# Redesigning a nanobody against an iron-sulfur cluster assembly accessory protein

Target, from Bacteroidota (possibly one domain of the protein): MLLKPVSITTTAIAAIKEIMSSKEIPDDYGLRIGLENMGASCGSTQYVLGFDKKADNDLAYEVDEVPVYIKKSEVLHVTGLKLDHITKGEVSGFSFEKEDN

Starting nanobody: QVQLVESGGGSVQAGGSLRLSCAASGRTVSDLNIAWFRQAPGKERENVAVINWLRINPYYAESVKGRFTISRDNAKNTVYLQMNSLKPEDTAVYYCAATEDYRPRVGRPEDYDYWGQGTQVTVSS

A model of the two together, with the target as the first chain:
Amino acid sequence: MLLKPVSITTTAIAAIKEIMSSKEIPDDYGLRIGLENMGASCGSTQYVLGFDKKADNDLAYEVDEVPVYIKKSEVLHVTGLKLDHITKGEVSGFSFEKEDN
Amino acid sequence: QVQLVESGGGSVQAGGSLRLSCAASGRTVSDLNIAWFRQAPGKERENVAVINWLRINPYYAESVKGRFTISRDNAKNTVYLQMNSLKPEDTAVYYCAATEDYRPRVGRPEDYDYWGQGTQVTVSS
């Protein structure tokens, strides 16, 4: 758990790989999981997802050969999340959920 | 190059509703991060809502949660902002903005490459 703070479903990791290939995401990029990056907004926490280079202050791990980067200062805030890829009607996309323990 | 044209602004009494439209050309809206920003006189431009091409759920500023809904119509290549329960504090010029960037930067104006010209929304008491 502490080595991989965010779990990623089999469906999500497959979708991430397809996106990295189809969008030609650079080879030195990995999956960025983090918190809202707006400095002016206080008290509102939103989970963000994208692709980015590894930074010096990242926790880094792999899920099925996909690099995952999480800023060390944010690790506790995202620990226990599950990243899934879901479909609602004709719309598909990624979703974060808290895991029960 | 992406071009964005906003429409649907106007004047409305407090408690009323408006729907803003952002018609895009040059790229499909399903491949873009698209956001609504607003700027009241004398204030900085602030994020209102974002529809991210990766996420199934949009992002909302706390001040508009439960009142505003952002949505996408791929057939018309258009993004909407449905604004309900409007307040005088919602008075501003509303801007549509877009980026193709796949990095997770959703809330700041400098994260967006393309901007519309803006549409005025005025909410009277």
């Amino acid at each position: 758990m502490l080595l991989k703070p965010v779990s990623i479903t089999t469906t999500a990791i497959a979708a991430i790989k397809e996106i990295m290939s189809s969008k030609e995401i650079p080879d030195d990029y990995g999956l960025r999981i983090g918190l809202e990056n707006m400095g002016a907004s206080c008290g509102s926490t939103q989970y963000v997802l994208g692709f980015d280079k590894k930074a010096d202050n990242d926790l880094a791990y792999e899920v099925d050969e996909v690099p995952v980067y999480i800023k060390k200062s944010e690790v506790l805030h995202v620990t226990g999340l599950k990243l899934d890829h879901i479909t609602k009607g004709e719309v598909s996309g990624f979703s974060f959920e808290k895991e029960d323990n | 190059q992406v071009q964005l044209v906003e429409s649907g602004g106007g004047s409305v009494q407090a408690g009323g509703s408006l729907r803003l439209s952002c018609a895009a050309s040059g790229r499909t809206v399903s491949d873009l991060n698209i956001a609504w920003f607003r700027q009241a006189p004398g204030k900085e431009r602030e994020n209102v809502a974002v529809i991210n091409w990766l996420r199934i759920n949009p992002y909302y500023a706390e001040s508009v949660k439960g009142r505003f809904t952002i949505s996408r119509d791929n057939a018309k290549n258009t993004v909407y902002l449905q604004m309900n329960s409007l307040k005088p504090e919602d008075t501003a010029v509303y801007y549509c903005a877009a980026t193709e960037d796949y990095r997770p930067r959703v809330g700041r104006p400098e994260d967006y490459d393309y901007w519309g010209q803006g549409t005025q929304v005025t909410v009277s008491s």

The site lies mainly on target strands, including Gln46 to Asp52 and Val91 to Phe96, flanked by Ile19, Lys23 and Glu36. The nanobody meets it chiefly through CDR2 and CDR3. All structures and binding effects here are computed estimates, untested by experiment.

Numbering is sequential along each chain. Substitutions refer to the nanobody, and contact partners belong to the target. Each design is built on and compared with the parent, the best sequence so far.

Design 1. L54V shortens a CDR2 leucine that packs on Leu49, Phe51 and Phe94, while V106M lengthens a CDR3 valine grazing Val48. When both are applied, binding is predicted to weaken. Met106 gains Met38 and a backbone hydrogen bond to Glu36, but Val54 loses Phe51. Valine may be too short for this hydrophobic patch.

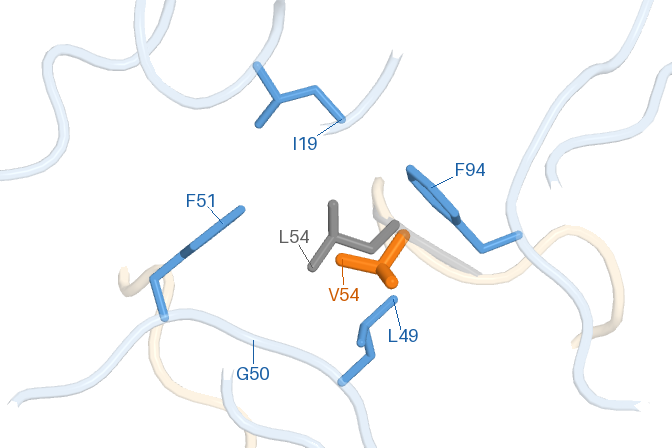
L54V beside target Leu49, Phe51 and Phe94, with the old side chain gray, the new one orange and the target's residues blue. Only one of the repeated predictions is pictured each time, with dashes for its possible hydrogen bonds; a bond that most other predictions lack is treated as absent in the text.

Design 2. D31N neutralizes a CDR1 aspartate salt-bridged to Lys23. R55P replaces a CDR2 arginine that packs on Phe96 and hydrogen-bonds to the Tyr47 and Phe94 backbones. As far as predicted binding goes, the pair is strongly detrimental. The salt bridge becomes a hydrogen bond, Pro55 misses Phe96, and nanobody Leu54 loses its backbone bond to Phe94. Proline may distort the loop.

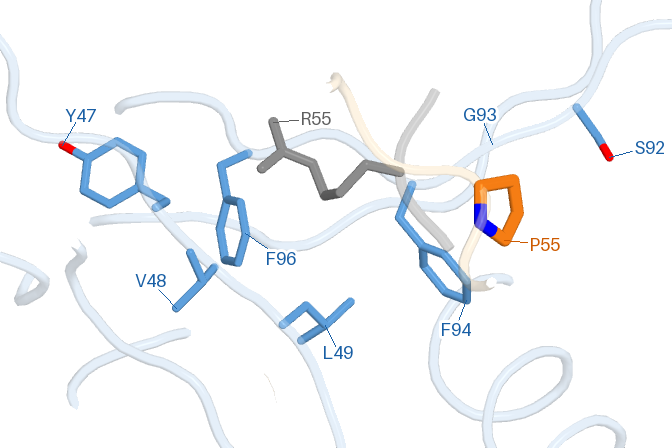
R55P near target Tyr47, Phe94 and Phe96.

Design 3. N52R enlarges a CDR2 asparagine with no steady contact, and R55S shortens the arginine on Phe96. For this pair, predicted binding is about steady. Ser55 barely reaches the target, while Arg52 forms a salt bridge with Glu36 and bonds to the Leu49 backbone. Gain and loss may cancel.

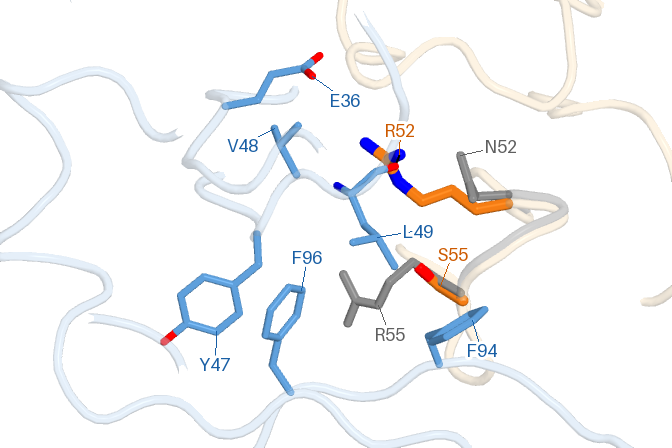
R55S and N52R near target Glu36, Leu49 and Phe96.

Design 4. G107S and D111Y alter CDR3, where the glycine skims Asn37 and Met38 and the aspartate has no steady partner. When they are applied, binding is expected to strengthen, and this design becomes the parent. Ser107 hydrogen-bonds to Glu36 through both backbone and side chain, bonds to the Asn37 backbone and packs on Met38. Tyr111 only brushes Glu36, so serine is the likelier contributor, though neither is tested alone.

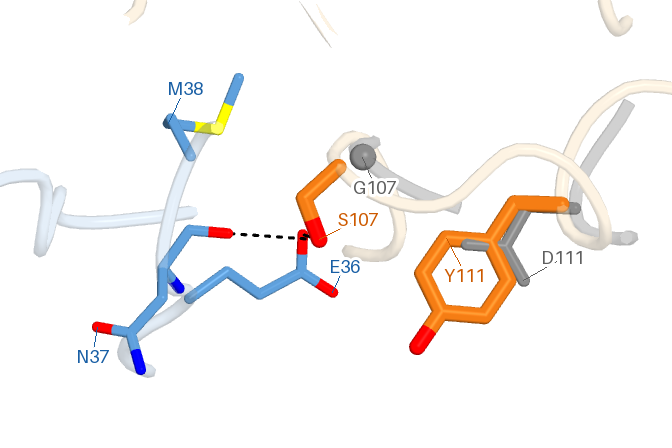
G107S and D111Y beside target Glu36, Asn37 and Met38.

Design 5. R55W replaces the arginine, now lying on Leu49, Phe94 and Phe96. I56P replaces a CDR2 isoleucine that packs on Ile86, Lys88 and the Val91 strand and pairs with the Phe94 backbone. For predicted binding, the combination is highly detrimental. Trp55 touches only Leu49, and the backbone bonds from positions 54 and 56 to Phe94 vanish. Proline lacks an amide hydrogen, which probably helps break this pairing.

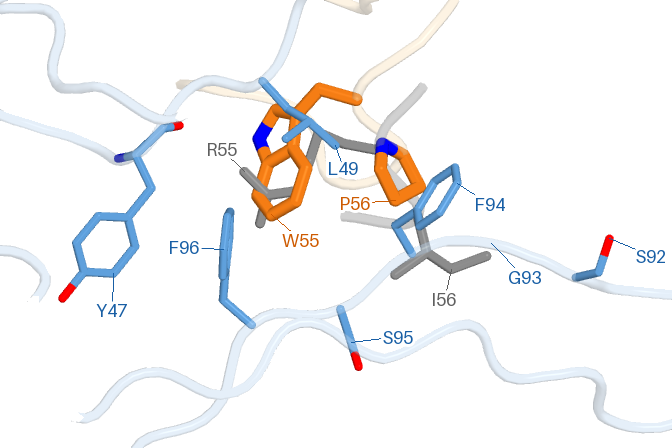
I56P and R55W near target Leu49, Gly93 and Phe94.

Design 6. L54G removes the side chain on Phe51 and Phe94, and R55F puts a ring in place of the arginine bonded to Tyr47 and Phe94. With these substitutions, predicted binding is much lower. Phe55 packs on Val48, Phe94 and Phe96, but Gly54 keeps only its backbone bond, and nanobody Asp31 loses its salt bridge. The space vacated at 54 is a plausible cause.

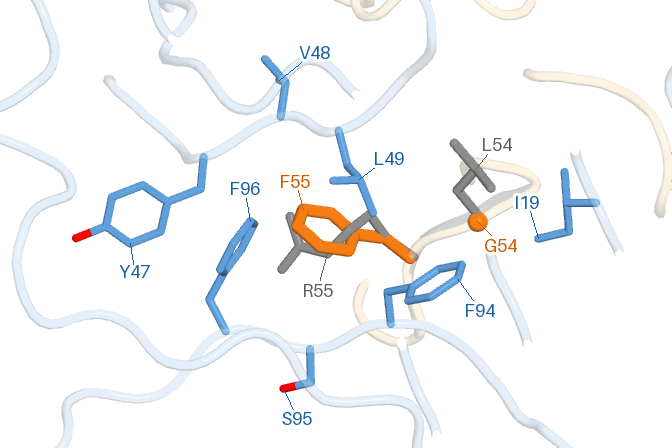
R55F and L54G near target Leu49, Phe94 and Phe96.

Design 7. P104N replaces a CDR3 proline resting on Arg32, Val48, Leu49 and Gly50, and S107H enlarges the serine bonded to Glu36 and Asn37. When both are applied, binding is predicted to weaken sharply. His107 keeps the Glu36 bonds but loses Asn37. Asn104 trades all of proline's packing for a bond to the Leu49 backbone, probably the costlier change.

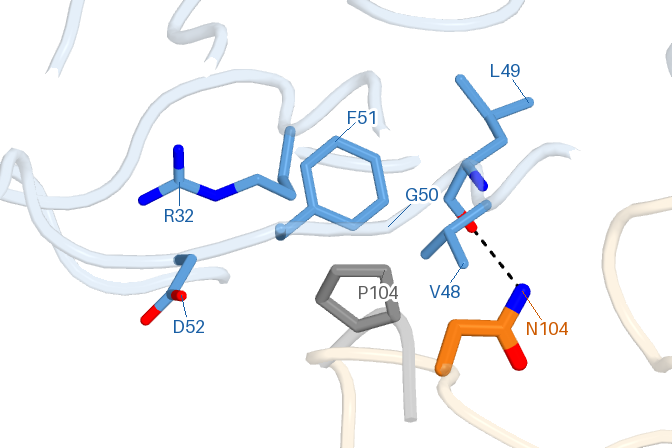
P104N beside target Arg32, Val48, Leu49 and Gly50.

Design 8. R55S again shortens the arginine on Leu49, Phe94 and Phe96, while S107A removes the hydroxyl beside Glu36. As far as modeled binding goes, this is detrimental. Ser55 hardly touches the target, and Ala107 retains only the backbone hydrogen bond. Unlike in design 3, there is no Arg52 that might compensate.

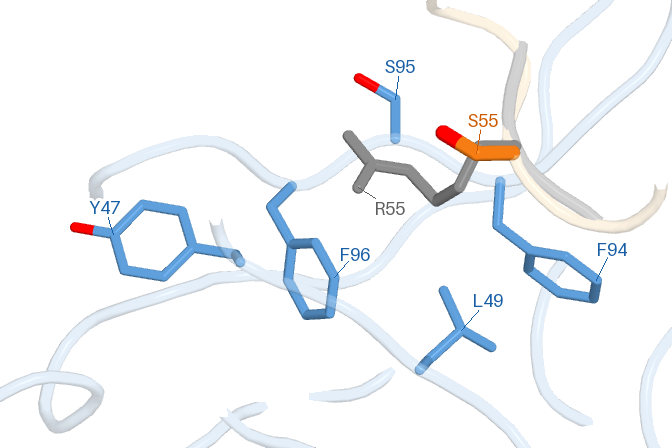
R55S near target Leu49, Phe94 and Phe96.

Design 9. R55L gives up the arginine's hydrogen bonds to Tyr47 and Phe94, and R105Y replaces a CDR3 arginine grazing Glu36. For this pair, predicted binding is higher, making it the new parent. Leu55 covers Leu49, Phe94 and Phe96, while Tyr105 packs on Glu36 and hydrogen-bonds to Asp52. Leucine probably suits its nonpolar surroundings by filling them without burying a charge, although either substitution may contribute.

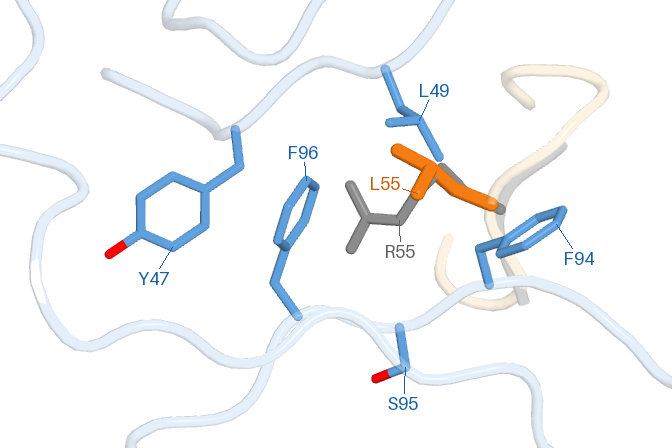
R55L beside target Leu49, Phe94 and Phe96.

Design 10. N52L replaces the asparagine, now bonded to the Leu49 backbone. Y102P replaces a CDR3 tyrosine that packs on Ile25, Pro26 and Phe51 and bonds to the Lys23 and Phe51 backbones. When they are applied, binding is expected to strengthen, and the design is carried forward. Leu52 packs on Val48, while Pro102 meets Tyr29 and Phe51 and keeps the Phe51 backbone bond. These contacts do not readily explain the gain; proline may stiffen the loop in its bound shape.

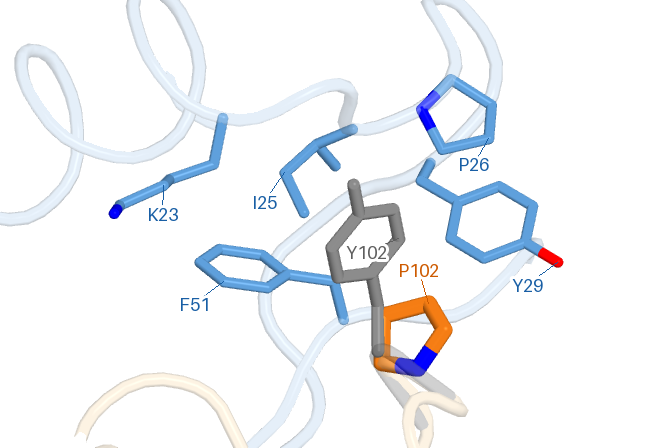
Y102P near target Ile25, Tyr29 and Phe51.

Design 11. L54R and P102K put positive charges where leucine now contacts Ile19, Leu49, Gly50, Phe51 and Phe94, and proline contacts Tyr29 and Phe51. For predicted binding, the change is severely detrimental. No reliable bound arrangement emerges, so contacts cannot be assigned. Charge probably suits this largely nonpolar surface poorly.

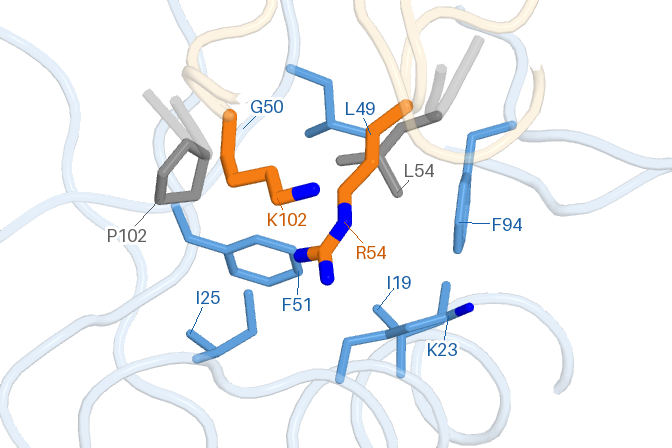
L54R and P102K laid onto the parent's pose, near target Ile19, Phe51 and Phe94.

Design 12. L54P replaces that same leucine, and Y105Q replaces the tyrosine bonded to Asp52. With these two, predicted binding is lower. Pro54 keeps only its packing and backbone bond with Phe94, and Gln105 merely skims Glu36. Both side chains seem to fall short of their former partners.

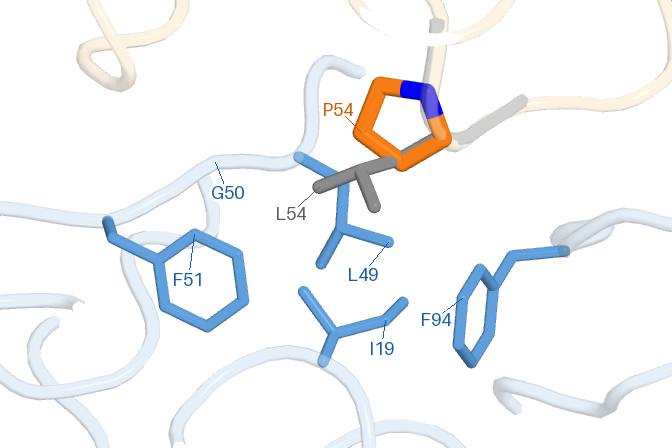
L54P near target Ile19, Leu49, Phe51 and Phe94.

Design 13. L55A trims the leucine on Leu49, Phe94 and Phe96, and Y105V shortens the tyrosine that reaches Asp52. When both are applied, binding is predicted to weaken greatly. Ala55 scarcely touches the target, Val105 has no steady contact, and nanobody Val106 and Ser107 lose their backbone bonds to Glu36. Nonpolar character without sufficient reach appears inadequate.

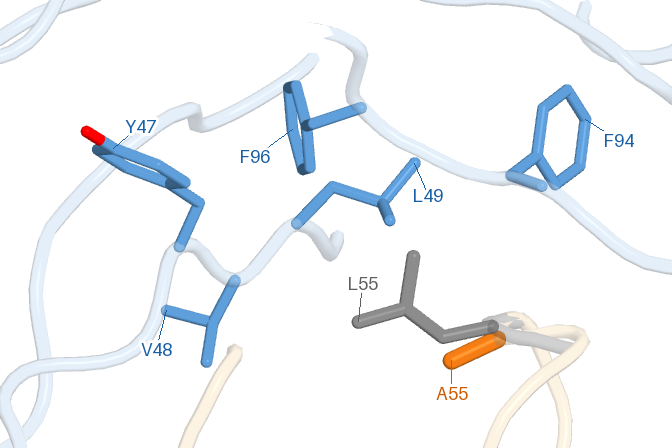
L55A near target Leu49, Phe94 and Phe96.

Design 14. L55F enlarges the same leucine. Y59D replaces a CDR2 tyrosine that packs on Met38, Gln46 and Tyr47 and bonds to the Tyr47 backbone. As far as predicted binding goes, the pair is strongly detrimental. Phe55 adds Tyr47 and Val48 to its contacts, but Asp59 retains only Gln46. The loss of tyrosine's ring and hydrogen bond probably outweighs the added packing.

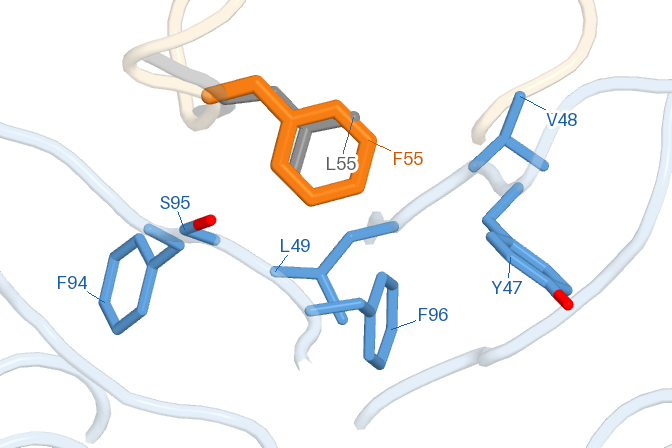
L55F beside target Tyr47, Val48, Phe94 and Phe96.

Design 15. L55F returns with Y59L, which puts leucine in place of the tyrosine on Met38, Gln46 and Tyr47. For this combination, predicted binding is lower than the parent's, though less so than in design 14. Leu59 keeps Met38 and Gln46 but loses Tyr47. Since the two designs differ only here, leucine suits position 59 better than aspartate, probably by preserving more packing.

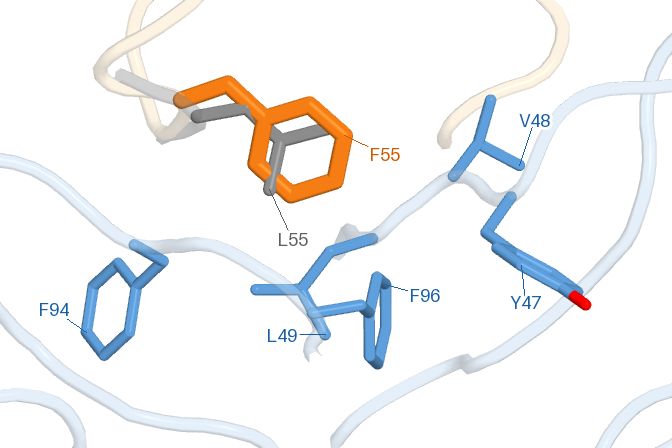
L55F near target Val48, Leu49, Phe94 and Phe96.

Design 16. R103L replaces a CDR3 arginine that lies against Asp52 and pairs with the Phe51 backbone, while Y105F removes the hydroxyl bonded to Asp52. When they are applied, binding is expected to weaken markedly. Leu103 still touches Asp52, but both hydrogen bonds disappear. The carboxylate probably favors positive or hydrogen-bonding neighbors.

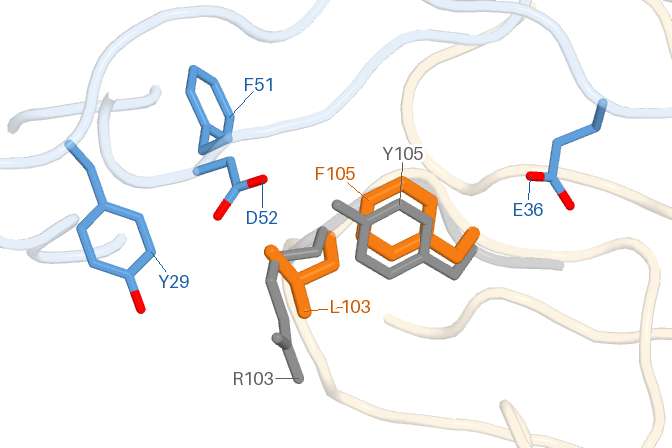
R103L and Y105F near target Glu36, Phe51 and Asp52.

Design 17. I56L changes the branching of the isoleucine on Ile86, Lys88 and Val91 to Gly93, and P104T replaces the proline on Arg32 and Val48 to Gly50. For predicted binding, this is highly detrimental. Leu56 keeps isoleucine's contacts, whereas Thr104 only grazes Leu49 and Gly50, and nanobody Tyr105 loses Asp52. As in design 7, the missing proline is the likelier cause.

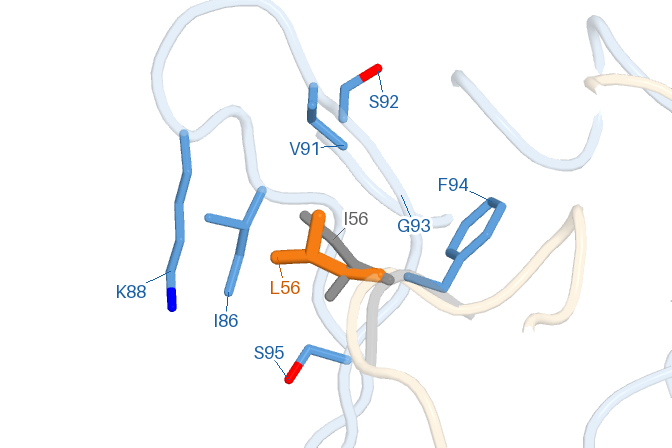
I56L beside target Ile86, Lys88, Val91 and Phe94.

Design 18. L55R and S107G restore two starting residues, replacing the leucine on Leu49, Phe94 and Phe96 and the serine bonded to Glu36. With both reversions, predicted binding is much lower. Arg55 recovers its hydrogen bonds but misses Leu49, and Gly107 makes only glancing contact. This is consistent with leucine and serine contributing to the earlier gains.

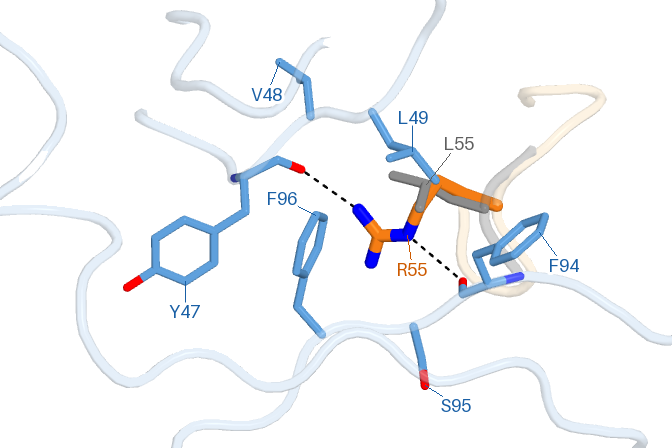
L55R near target Tyr47, Leu49, Phe94 and Phe96.

Design 19. Y105G and S107G remove the side chains bonded to Asp52 and Glu36, respectively. When both are applied, binding is predicted to weaken sharply. Gly105 only brushes Glu36, and Gly107 keeps just its backbone bond. Two glycines may also make CDR3 more flexible and costlier to order on binding.

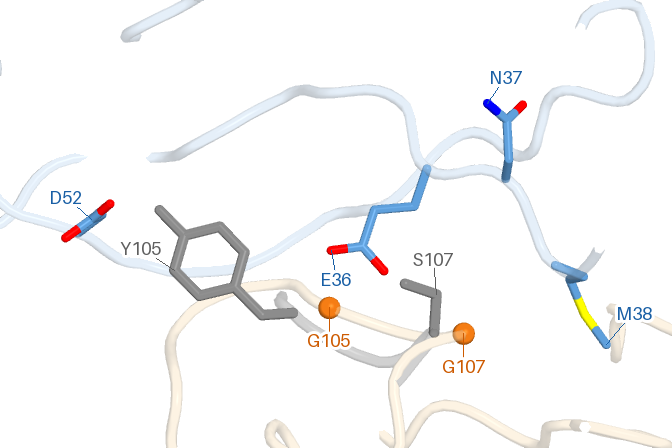
S107G and Y105G near target Glu36 and Asp52.

Design 10 is the best overall. It carries N52L, R55L, Y102P, R105Y, G107S and D111Y, has a confidently modeled interface, and is predicted to bind far better than the starting nanobody.

Final sequence: QVQLVESGGGSVQAGGSLRLSCAASGRTVSDLNIAWFRQAPGKERENVAVILWLLINPYYAESVKGRFTISRDNAKNTVYLQMNSLKPEDTAVYYCAATEDPRPYVSRPEYYDYWGQGTQVTVSS

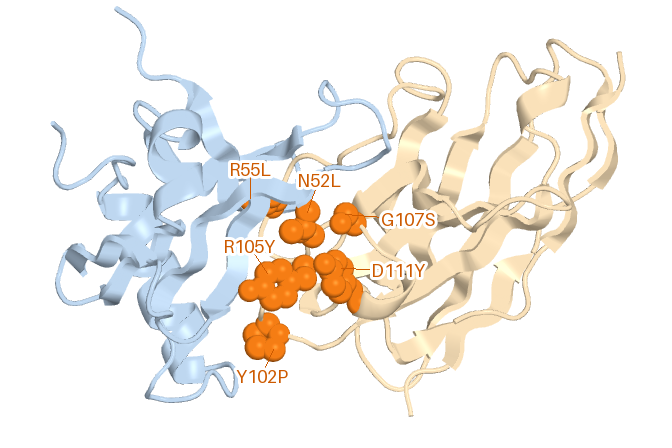
The final complex, with the target pale blue, the nanobody pale orange and the side chains that differ from the start as orange spheres.

The predictions favor a hydrophobic CDR2 laid along the target's strands. Leucines at 54 and 55 cover the patch formed by target Leu49, Phe51, Phe94 and Phe96, while nanobody Leu54 and Ile56 pair with the Phe94 backbone. Tyrosine at 59 supplies both packing and a hydrogen bond to target Tyr47. In CDR3, the favored arrangement has prolines at 102 and 104 against the target's Val48 to Phe51 strand, Arg103 and Tyr105 facing Asp52, and Ser107 bonded to Glu36.

The predictions disfavor small side chains or prolines at 54 to 56, charge in the hydrophobic patch, aspartate at 59, polar replacements for Pro104, and loss of the hydroxyls at 105 and 107. Because substitutions come in pairs, most of these individual preferences remain inferences.